Researcher: The surface this minibinder covers is a patch of strands and loops on an archaeal TfoX N-terminal domain-containing protein.

The target sequence is: MPSGANSLEKVRSVLPEITARKMMGEYLLYMDGILFGGIYDDRLLLKITKASSTMLKEYDSALPYDGGGEMILFSEPYDEELLKKVVMAMVPELRK

The starting binder is: MSFEERLRRAAERFKRIVERYRRVRGVERLLRDYDKYEQFFEEFERGEALDQLSDLSPEDQEEFLRSVQRFMDRLERAVDREERSGKGGKKKKR

The predicted pose of the binder on its target:
């Protein structure tokens, strides 16, 4: 099922600075122009980086879609402070 | 080869796989995410998808292309299985 706008709004309430692009019925999420994750089947998935893997050790992994690469599932209910910290740590790692 | 041309070749492959299966049954039931890829390639043909991907870094472009190729491989294998199970047999004209 495609991801709904309510899922995007939940993430934006925590990270108001992100931008989103709709692709394949899902959302690609950008912070400072850097793709850090997405919303896939109403799930917030984050790229695996040194920061995200270290800070989210207890979080499960998931595939965004058939054929996609493994990501970290940031499951609800959102730990909002953690989400802010991890995304801000990921952005410098992903900026080349 | 450019990202756009690589994506165009992927779209052509997708069409060929789908056309093989349409002669037997609907392909949308073979893999969970078929409809997402179909929608994407329809948007690509309308010139609407490349803007969605314009912000991808070269690394992200490569990962997307790999994801597409992995999906196509899985779809093609699923189509092959359907054809061998007898669902790909000829249908009489009526």
């Amino acid at each position: 099922m495609p991801s709904g706008a309510n899922s995007l709004e939940k993430v934006r309430s925590v990270l108001p600075e992100i931008t989103a692009r709709k692709m394949m019925g899902e959302y690609l999420l950008y912070m400072d122009g850097i793709l850090f994750g997405g919303i896939y089947d109403d799930r917030l998935l984050l790229k695996i980086t040194k920061a995200s893997s270290t800070m989210l050790k207890e979080y499960d992994s998931a595939l965004p879609y058939d054929g996609g690469g493994e990501m970290i599932l940031f499951s609800e209910p959102y730990d909002e402070e953690l989400l802010k910290k991890v995304v801000m740590a990921m952005v410098p790692e992903l900026r080349k | 080869m450019s990202f756009e041309e690589r994506l165009r070749r992927a779209a052509e492959r997708f069409k060929r796989i789908v056309e093989r299966y349409r002669r037997v049954r609907g392909v949308e039931r073979l893999l969970r995410d078929y409809d997402k890829y179909e929608q994407f390639f329809e948007e690509f043909e309308r010139g609407e998808a490349l803007d969605q991907l314009s912000d991808l870094s070269p690394e992200d472009q490569e990962e997307f292309l790999r994801s597409v190729q992995r999906f196509m491989d899985r779809l093609e294998r699923a189509v092959d299985r359907e054809e061998r199970s007898g669902k790909g047999g000829k249908k009489k004209k009526r």

How do they meet?

Modeller: Every structure and effect described here is a computed prediction, not a measurement. Binder helices 2, 3 and 4 gather around the target's Met23 and Met24, and helices 2 and 4 also meet its Tyr65–Gly67 loop. Each variant is compared with its parent, the best design so far, and mutations are always in the binder.

Researcher: Does Gln39→Lys/Glu63→Asp/Arg70→Pro make a better binder?

Modeller: No, a far worse one is predicted, with no reliable placement on the target. In helix 4, Arg70 had hydrogen-bonded to the backbone of target Gly67, while the other two residues only grazed the surface. Proline may both remove that bond and distort the helix, though its effect isn't isolated.

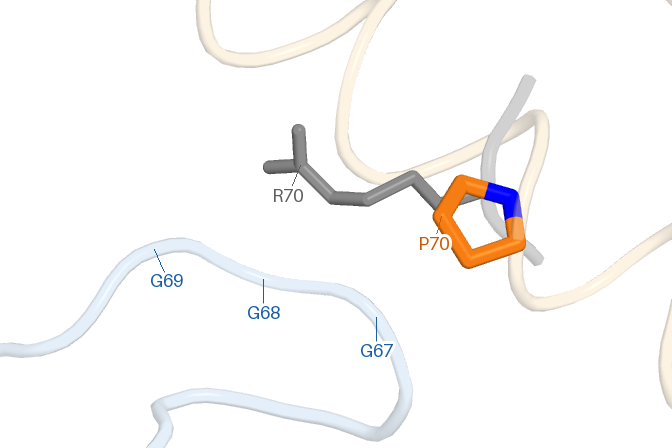
Arg70→Pro near target Gly67, Gly68 and Gly69, with the old side chain gray, the new one orange and target residues blue. Here and below, any dashes link polar atoms that lie close in one sampled model; the text follows the consensus of the predictions, so the two can differ.

Researcher: Arg70→Leu and the parent bind about equally: true or false?

Modeller: False; the variant is predicted to bind worse. Arginine both packs against target Gly67 and bonds to its backbone, whereas leucine hardly reaches it. This glycine-rich loop seems to suit a long hydrogen-bond donor.

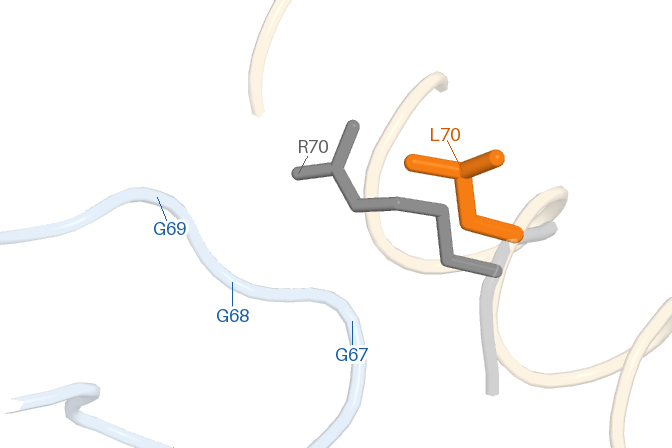
Arg70→Leu beside target Gly67, Gly68 and Gly69.

Researcher: Does Tyr37→Leu lose or gain affinity?

Modeller: It loses a great deal of predicted affinity, and no convincing complex forms. From helix 2, Tyr37 lies against target Met24 and Tyr65 and bonds to the backbone of target Asp66. Leucine is hydrophobic, but probably cannot span that space as a flat ring does.

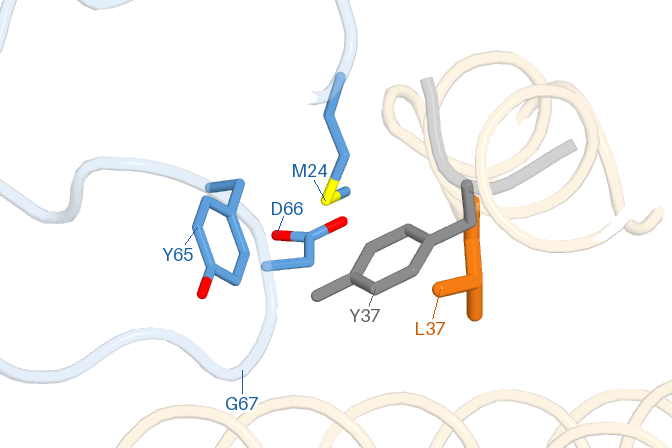
Tyr37→Leu among target Met24, Tyr65, Asp66 and Gly67.

Researcher: Is complex formation favoured or disfavoured by Gln52→Asn?

Modeller: Favoured in the prediction, so this becomes the parent. Gln52, in helix 3, skims several target residues without engaging any. Asparagine, one carbon shorter, packs against target Lys22 and bonds to its backbone, apparently placing the amide at a better distance from the strand. A backbone hydrogen bond also appears between binder Asp51 and target Arg21.

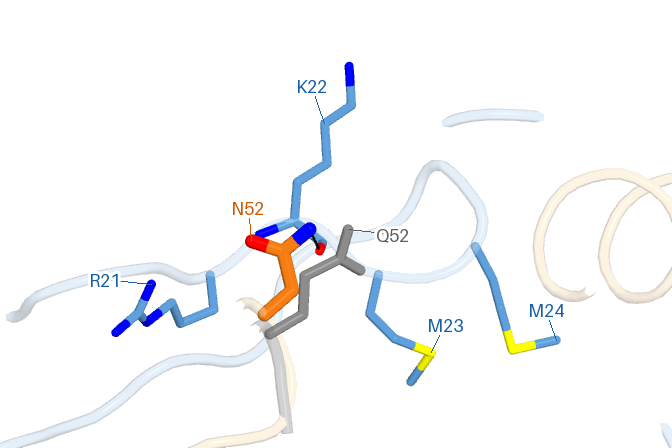
Gln52→Asn alongside target Arg21, Lys22, Met23 and Met24.

Researcher: Does Gln39→Arg/Asp55→Glu/Arg74→Leu leave binding intact?

Modeller: No, it impairs predicted binding. Leu74, in helix 4, gives up the salt bridge to target Asp66. In a binder loop, Glu55 keeps the bridge to target Arg21 but loses packing against target Tyr30, while binder Arg39 makes only glancing contact. Either loss could matter, as could small rearrangements in helix 3.

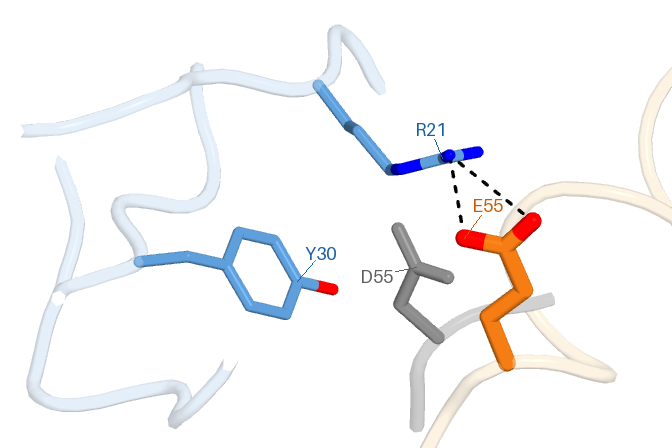
Asp55→Glu with target Arg21 and Tyr30.

Researcher: Does Tyr37→His/Gln39→Ala/Asn52→Arg improve the binder?

Modeller: No, it is predicted to be much worse, without a dependable binding position. Histidine offers target Met24 and Tyr65 a smaller, more polar ring, and arginine replaces the short amide that fitted target Lys22. Both are plausible causes.

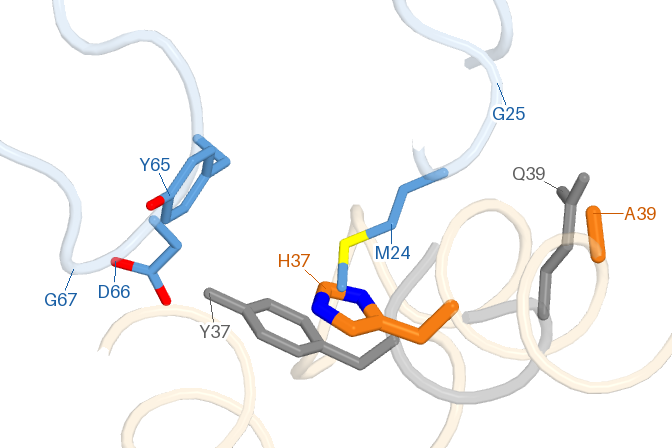
Tyr37→His/Gln39→Ala near target Met24, Gly25, Tyr65 and Asp66.

Researcher: Asp33→Ser/Gln39→Arg/Ser67→Gly/Arg81→Glu binds about as well as the parent: true or false?

Modeller: False; it is predicted to bind better, and all four mutations carry forward. In helix 2, Asp33 sat near the target's negative Asp41 and Asp66. Serine removes that like charge and adds hydrogen bonding to Asp66. Binder Arg39 now rests against target Pro2 and Met24. In helix 4, position 67 loses its bond to the target loop, and position 81 has no lasting contact before or after. Charge relief and new packing may both contribute.

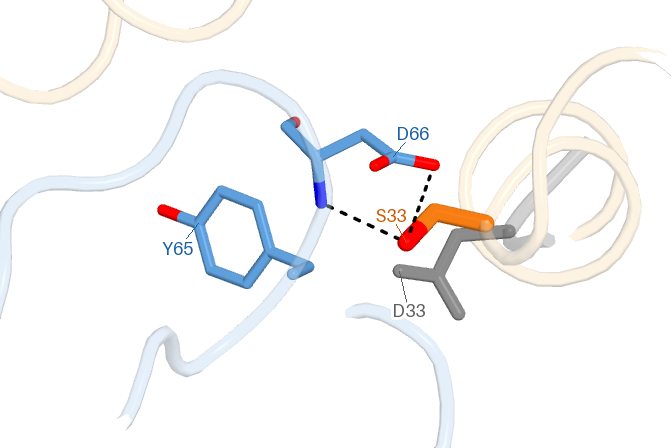
Asp33→Ser beside target Tyr65 and Asp66.

Researcher: Is affinity gained or lost with Tyr37→Pro/Phe40→Asn/Asn52→Thr/Arg70→Glu?

Modeller: Predicted affinity falls sharply, and the binder's placement becomes uncertain. Two rings that covered target Met24 disappear, as do the side chains bonding to target Lys22 and Gly67. Proline may also disrupt helix 2, so no single cause stands out.

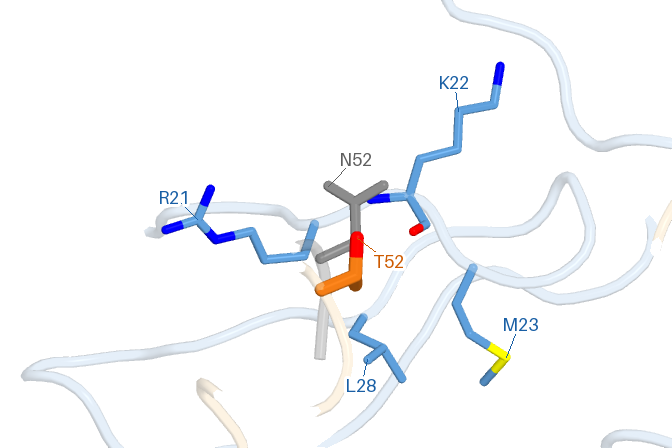
Asn52→Thr, overlaid on the parent's pose, near target Arg21, Lys22, Met23 and Leu28.

Researcher: Does Lys36→Met/Arg39→Tyr/Glu43→Trp/Asp60→Gly favour or disfavour the complex?

Modeller: It strongly disfavours it in the prediction, leaving no trustworthy arrangement. Binder Lys36 had formed salt bridges with target Glu26 and Asp41, and binder Asp60 with target Lys47. Neutral replacements cannot keep those pairs, and two bulky new rings might crowd helix 2.

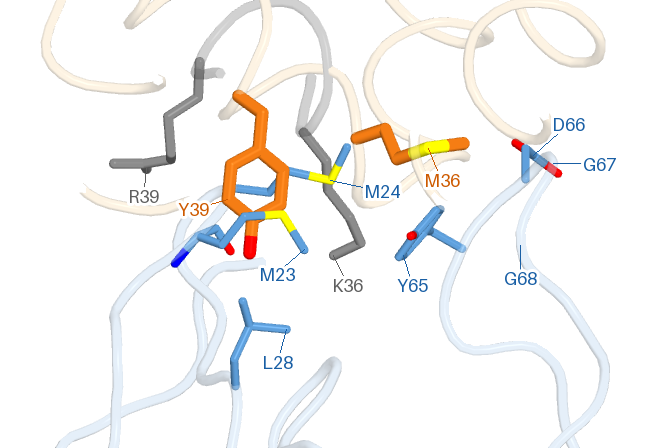
Lys36→Met/Arg39→Tyr, overlaid on the parent's pose, with target Met23, Met24, Tyr65 and Asp66.

Researcher: Does binding survive Leu31→Met/Ser33→Ala/Glu43→Gly/Glu63→Gln intact?

Modeller: No, modelled binding is badly impaired, with no clear docking position. Alanine lacks the hydroxyl that Ser33 offers target Asp66. The other three residues had made only light contact, but glycine could loosen helix 2, so the serine's loss may not be the whole explanation.

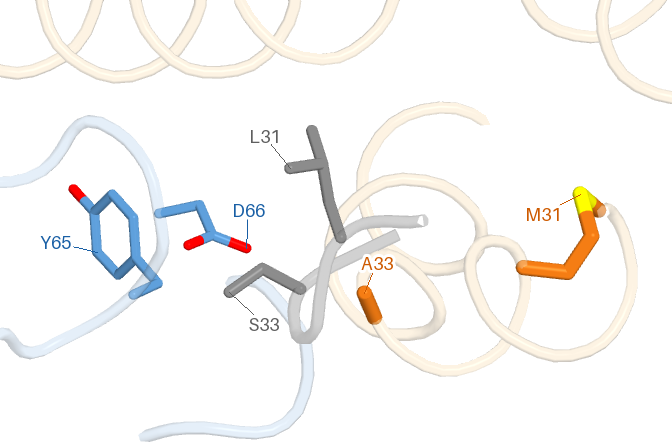
Leu31→Met/Ser33→Ala, overlaid on the parent's pose, beside target Tyr65 and Asp66.

Researcher: Does Asp51→Glu make a better binder?

Modeller: No, the prediction is about the same, and the parent stays. The longer side chain reaches from helix 3 to form a salt bridge with target Arg21, which aspartate only brushed. Such a bridge may gain little when water competes for both charges.

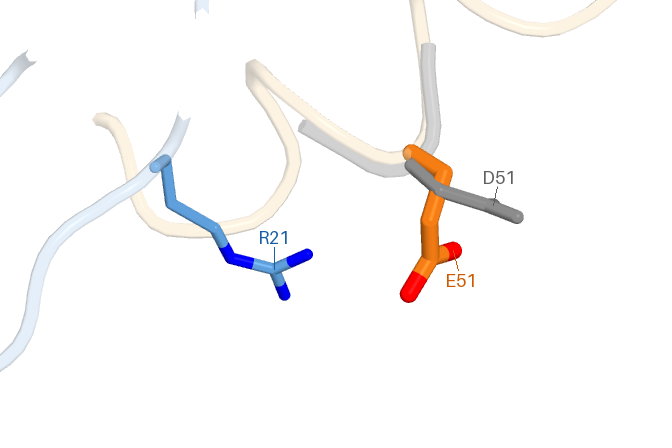
Asp51→Glu next to target Arg21.

Researcher: Arg32→Thr/Glu43→Asp/Asp51→Tyr/Phe64→Trp roughly matches the parent: true or false?

Modeller: False; its predicted binding is far worse, and its position is unresolved. Phe64, in helix 4, sits against target Met23 and Met24, where tryptophan may be too large. Changing the binder's loop residue Arg32 could also disturb its backbone hydrogen bond with target Asp66.

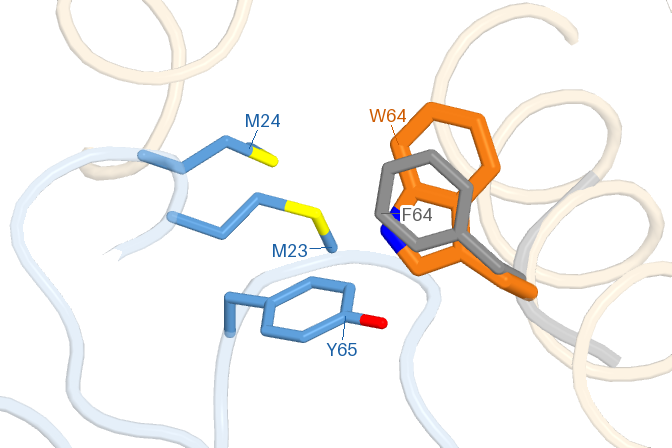
Phe64→Trp near target Met23, Met24 and Tyr65.

Researcher: Does Tyr37→Arg/Leu56→Tyr/Phe64→Met/Phe71→Ala lose or gain affinity?

Modeller: It is expected to lose heavily, and no credible complex emerges. Three binder rings go at once: Tyr37 and Phe64 from the target's methionine patch, and Phe71 from against target Asp66. Lost packing is a likely reason, perhaps compounded by placing a charge beside target Met24.

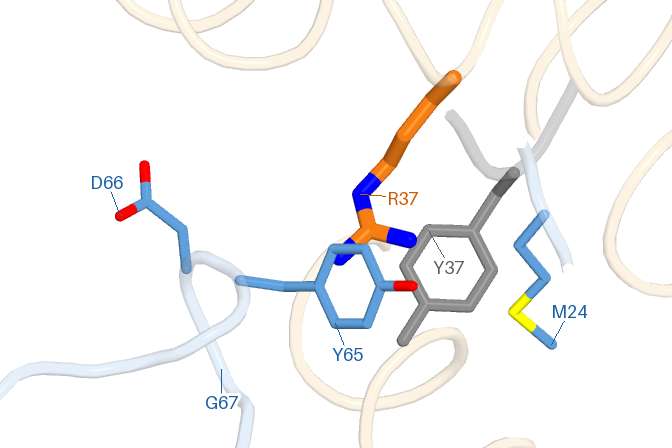
Tyr37→Arg among target Met24, Tyr65, Asp66 and Gly67.

Researcher: Is association favoured or disfavoured by Arg39→Lys/Phe40→Leu/Asp51→Val/Arg74→Phe?

Modeller: Strongly disfavoured, according to a prediction that cannot place the binder reliably. Binder Arg39 and Phe40 both lay against target Met24, so even these conservative replacements might spoil the fit. Phenylalanine also cannot keep Arg74's salt bridge to target Asp66.

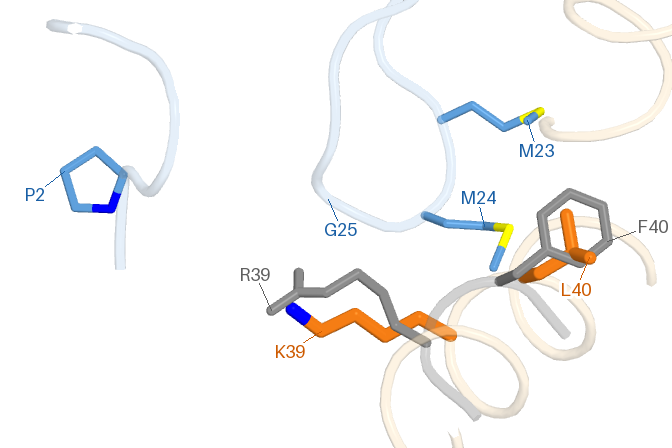
Arg39→Lys/Phe40→Leu near target Pro2, Met23, Met24 and Gly25.

Researcher: Does Ser33→Asp/Asp51→Ser/Asn52→Gln/Glu63→Asp leave binding intact?

Modeller: No, predicted binding suffers greatly. Binder Asp33 again brings negative charge near target Asp41 and Asp66, and binder Gln52 loses the bond to target Lys22's backbone. The other two positions give up only faint contacts, which suggests that the two reversions do most of the harm.

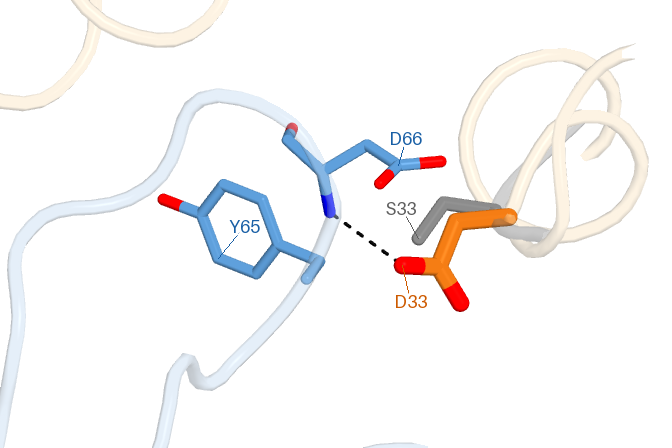
Ser33→Asp beside target Tyr65 and Asp66.

Researcher: Does Ile17→Leu/Tyr37→Phe/Asp51→Glu improve the binder?

Modeller: Yes, it is predicted to bind better, and it becomes the parent. Phe37 keeps the packing against target Met24 and Tyr65 without the bond to target Asp66, so the ring seems to matter more than the hydroxyl. Along helix 2, Ser33 gains packing with target Tyr65, Lys36 with target Glu26, and Glu43 bonds to target Met24's backbone. Position 17, in helix 1, still makes no stable contact, and Glu51 only grazes target Arg21 here. No one mutation can take the credit.

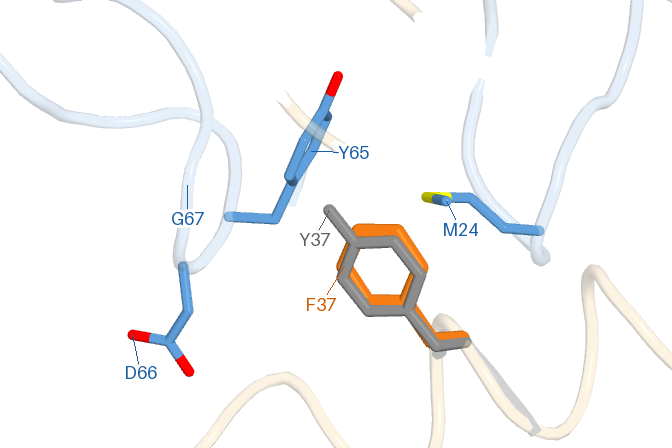
Tyr37→Phe among target Met24, Tyr65, Asp66 and Gly67.

Researcher: Phe64→Gln and the parent bind about equally: true or false?

Modeller: False; the variant is predicted to bind far worse. The ring's packing against target Met23 and Met24 gives way to slight contact with target Met23 and Tyr65. Binder Ser54 also loses its bond to target Arg21, and binder Asp55 its packing with target Tyr30. A polar amide is probably a poor partner for these hydrophobic methionines.

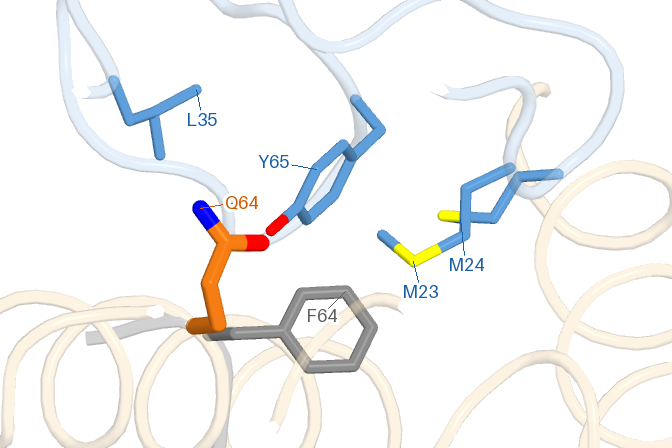
Phe64→Gln with target Met23, Met24, Leu35 and Tyr65.

Researcher: Does Arg29→His gain or lose affinity?

Modeller: Neither; predicted affinity is about the same, and the parent is kept. This binder loop position has no persistent target contact with either side chain, which probably explains its tolerance.

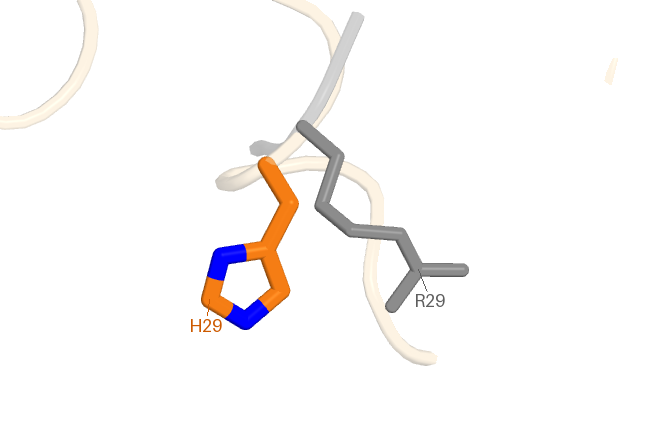
Arg29→His, with no target residue near enough to draw.

Researcher: Which design is best overall?

Modeller: The one carrying Ile17→Leu/Asp33→Ser/Tyr37→Phe/Gln39→Arg/Asp51→Glu/Gln52→Asn/Ser67→Gly/Arg81→Glu. It is predicted to bind far better than the starting binder, with a confidently modelled interface.

Its sequence is: MSFEERLRRAAERFKRLVERYRRVRGVERLLRSYDKFERFFEEFERGEALENLSDLSPEDQEEFLRGVQRFMDRLERAVDEEERSGKGGKKKKR

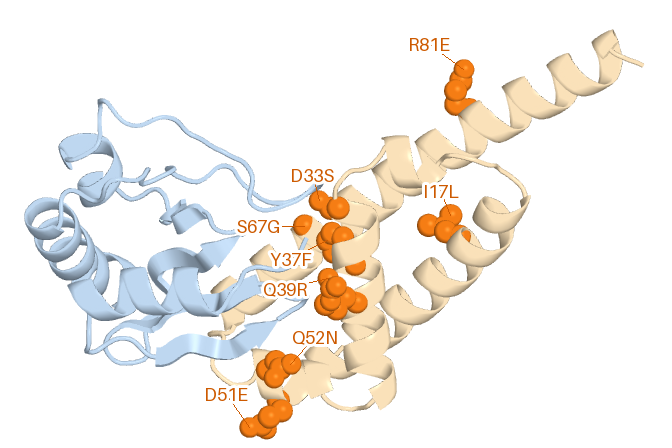
The final complex, with the target pale blue, the binder pale orange and side chains that differ from the start as orange spheres.

Researcher: What does this target want from a binder?

Modeller: The predictions favour aromatic rings around target Met23, Met24 and Tyr65, supplied by binder Phe37, Phe40 and Phe64, with Arg39 packing alongside. Single mutations support the rings at 37 and 64; the case for 39 and 40 comes from combined changes.

Around that core, they favour polar side chains that reach the target's backbone: a short asparagine at 52 for target Lys22, a long arginine at 70 for target Gly67, and probably a neutral serine at 33 for target Asp66. Binder Lys36, Asp55, Asp60 and Arg74 supply complementary charges, though none is tested alone.

They argue against leucine at 37 or 70 and glutamine at 64 and, less directly, against an acid at 33, extra bulk at 64 and proline in the contacting helices. An added salt bridge alone need not improve predicted binding.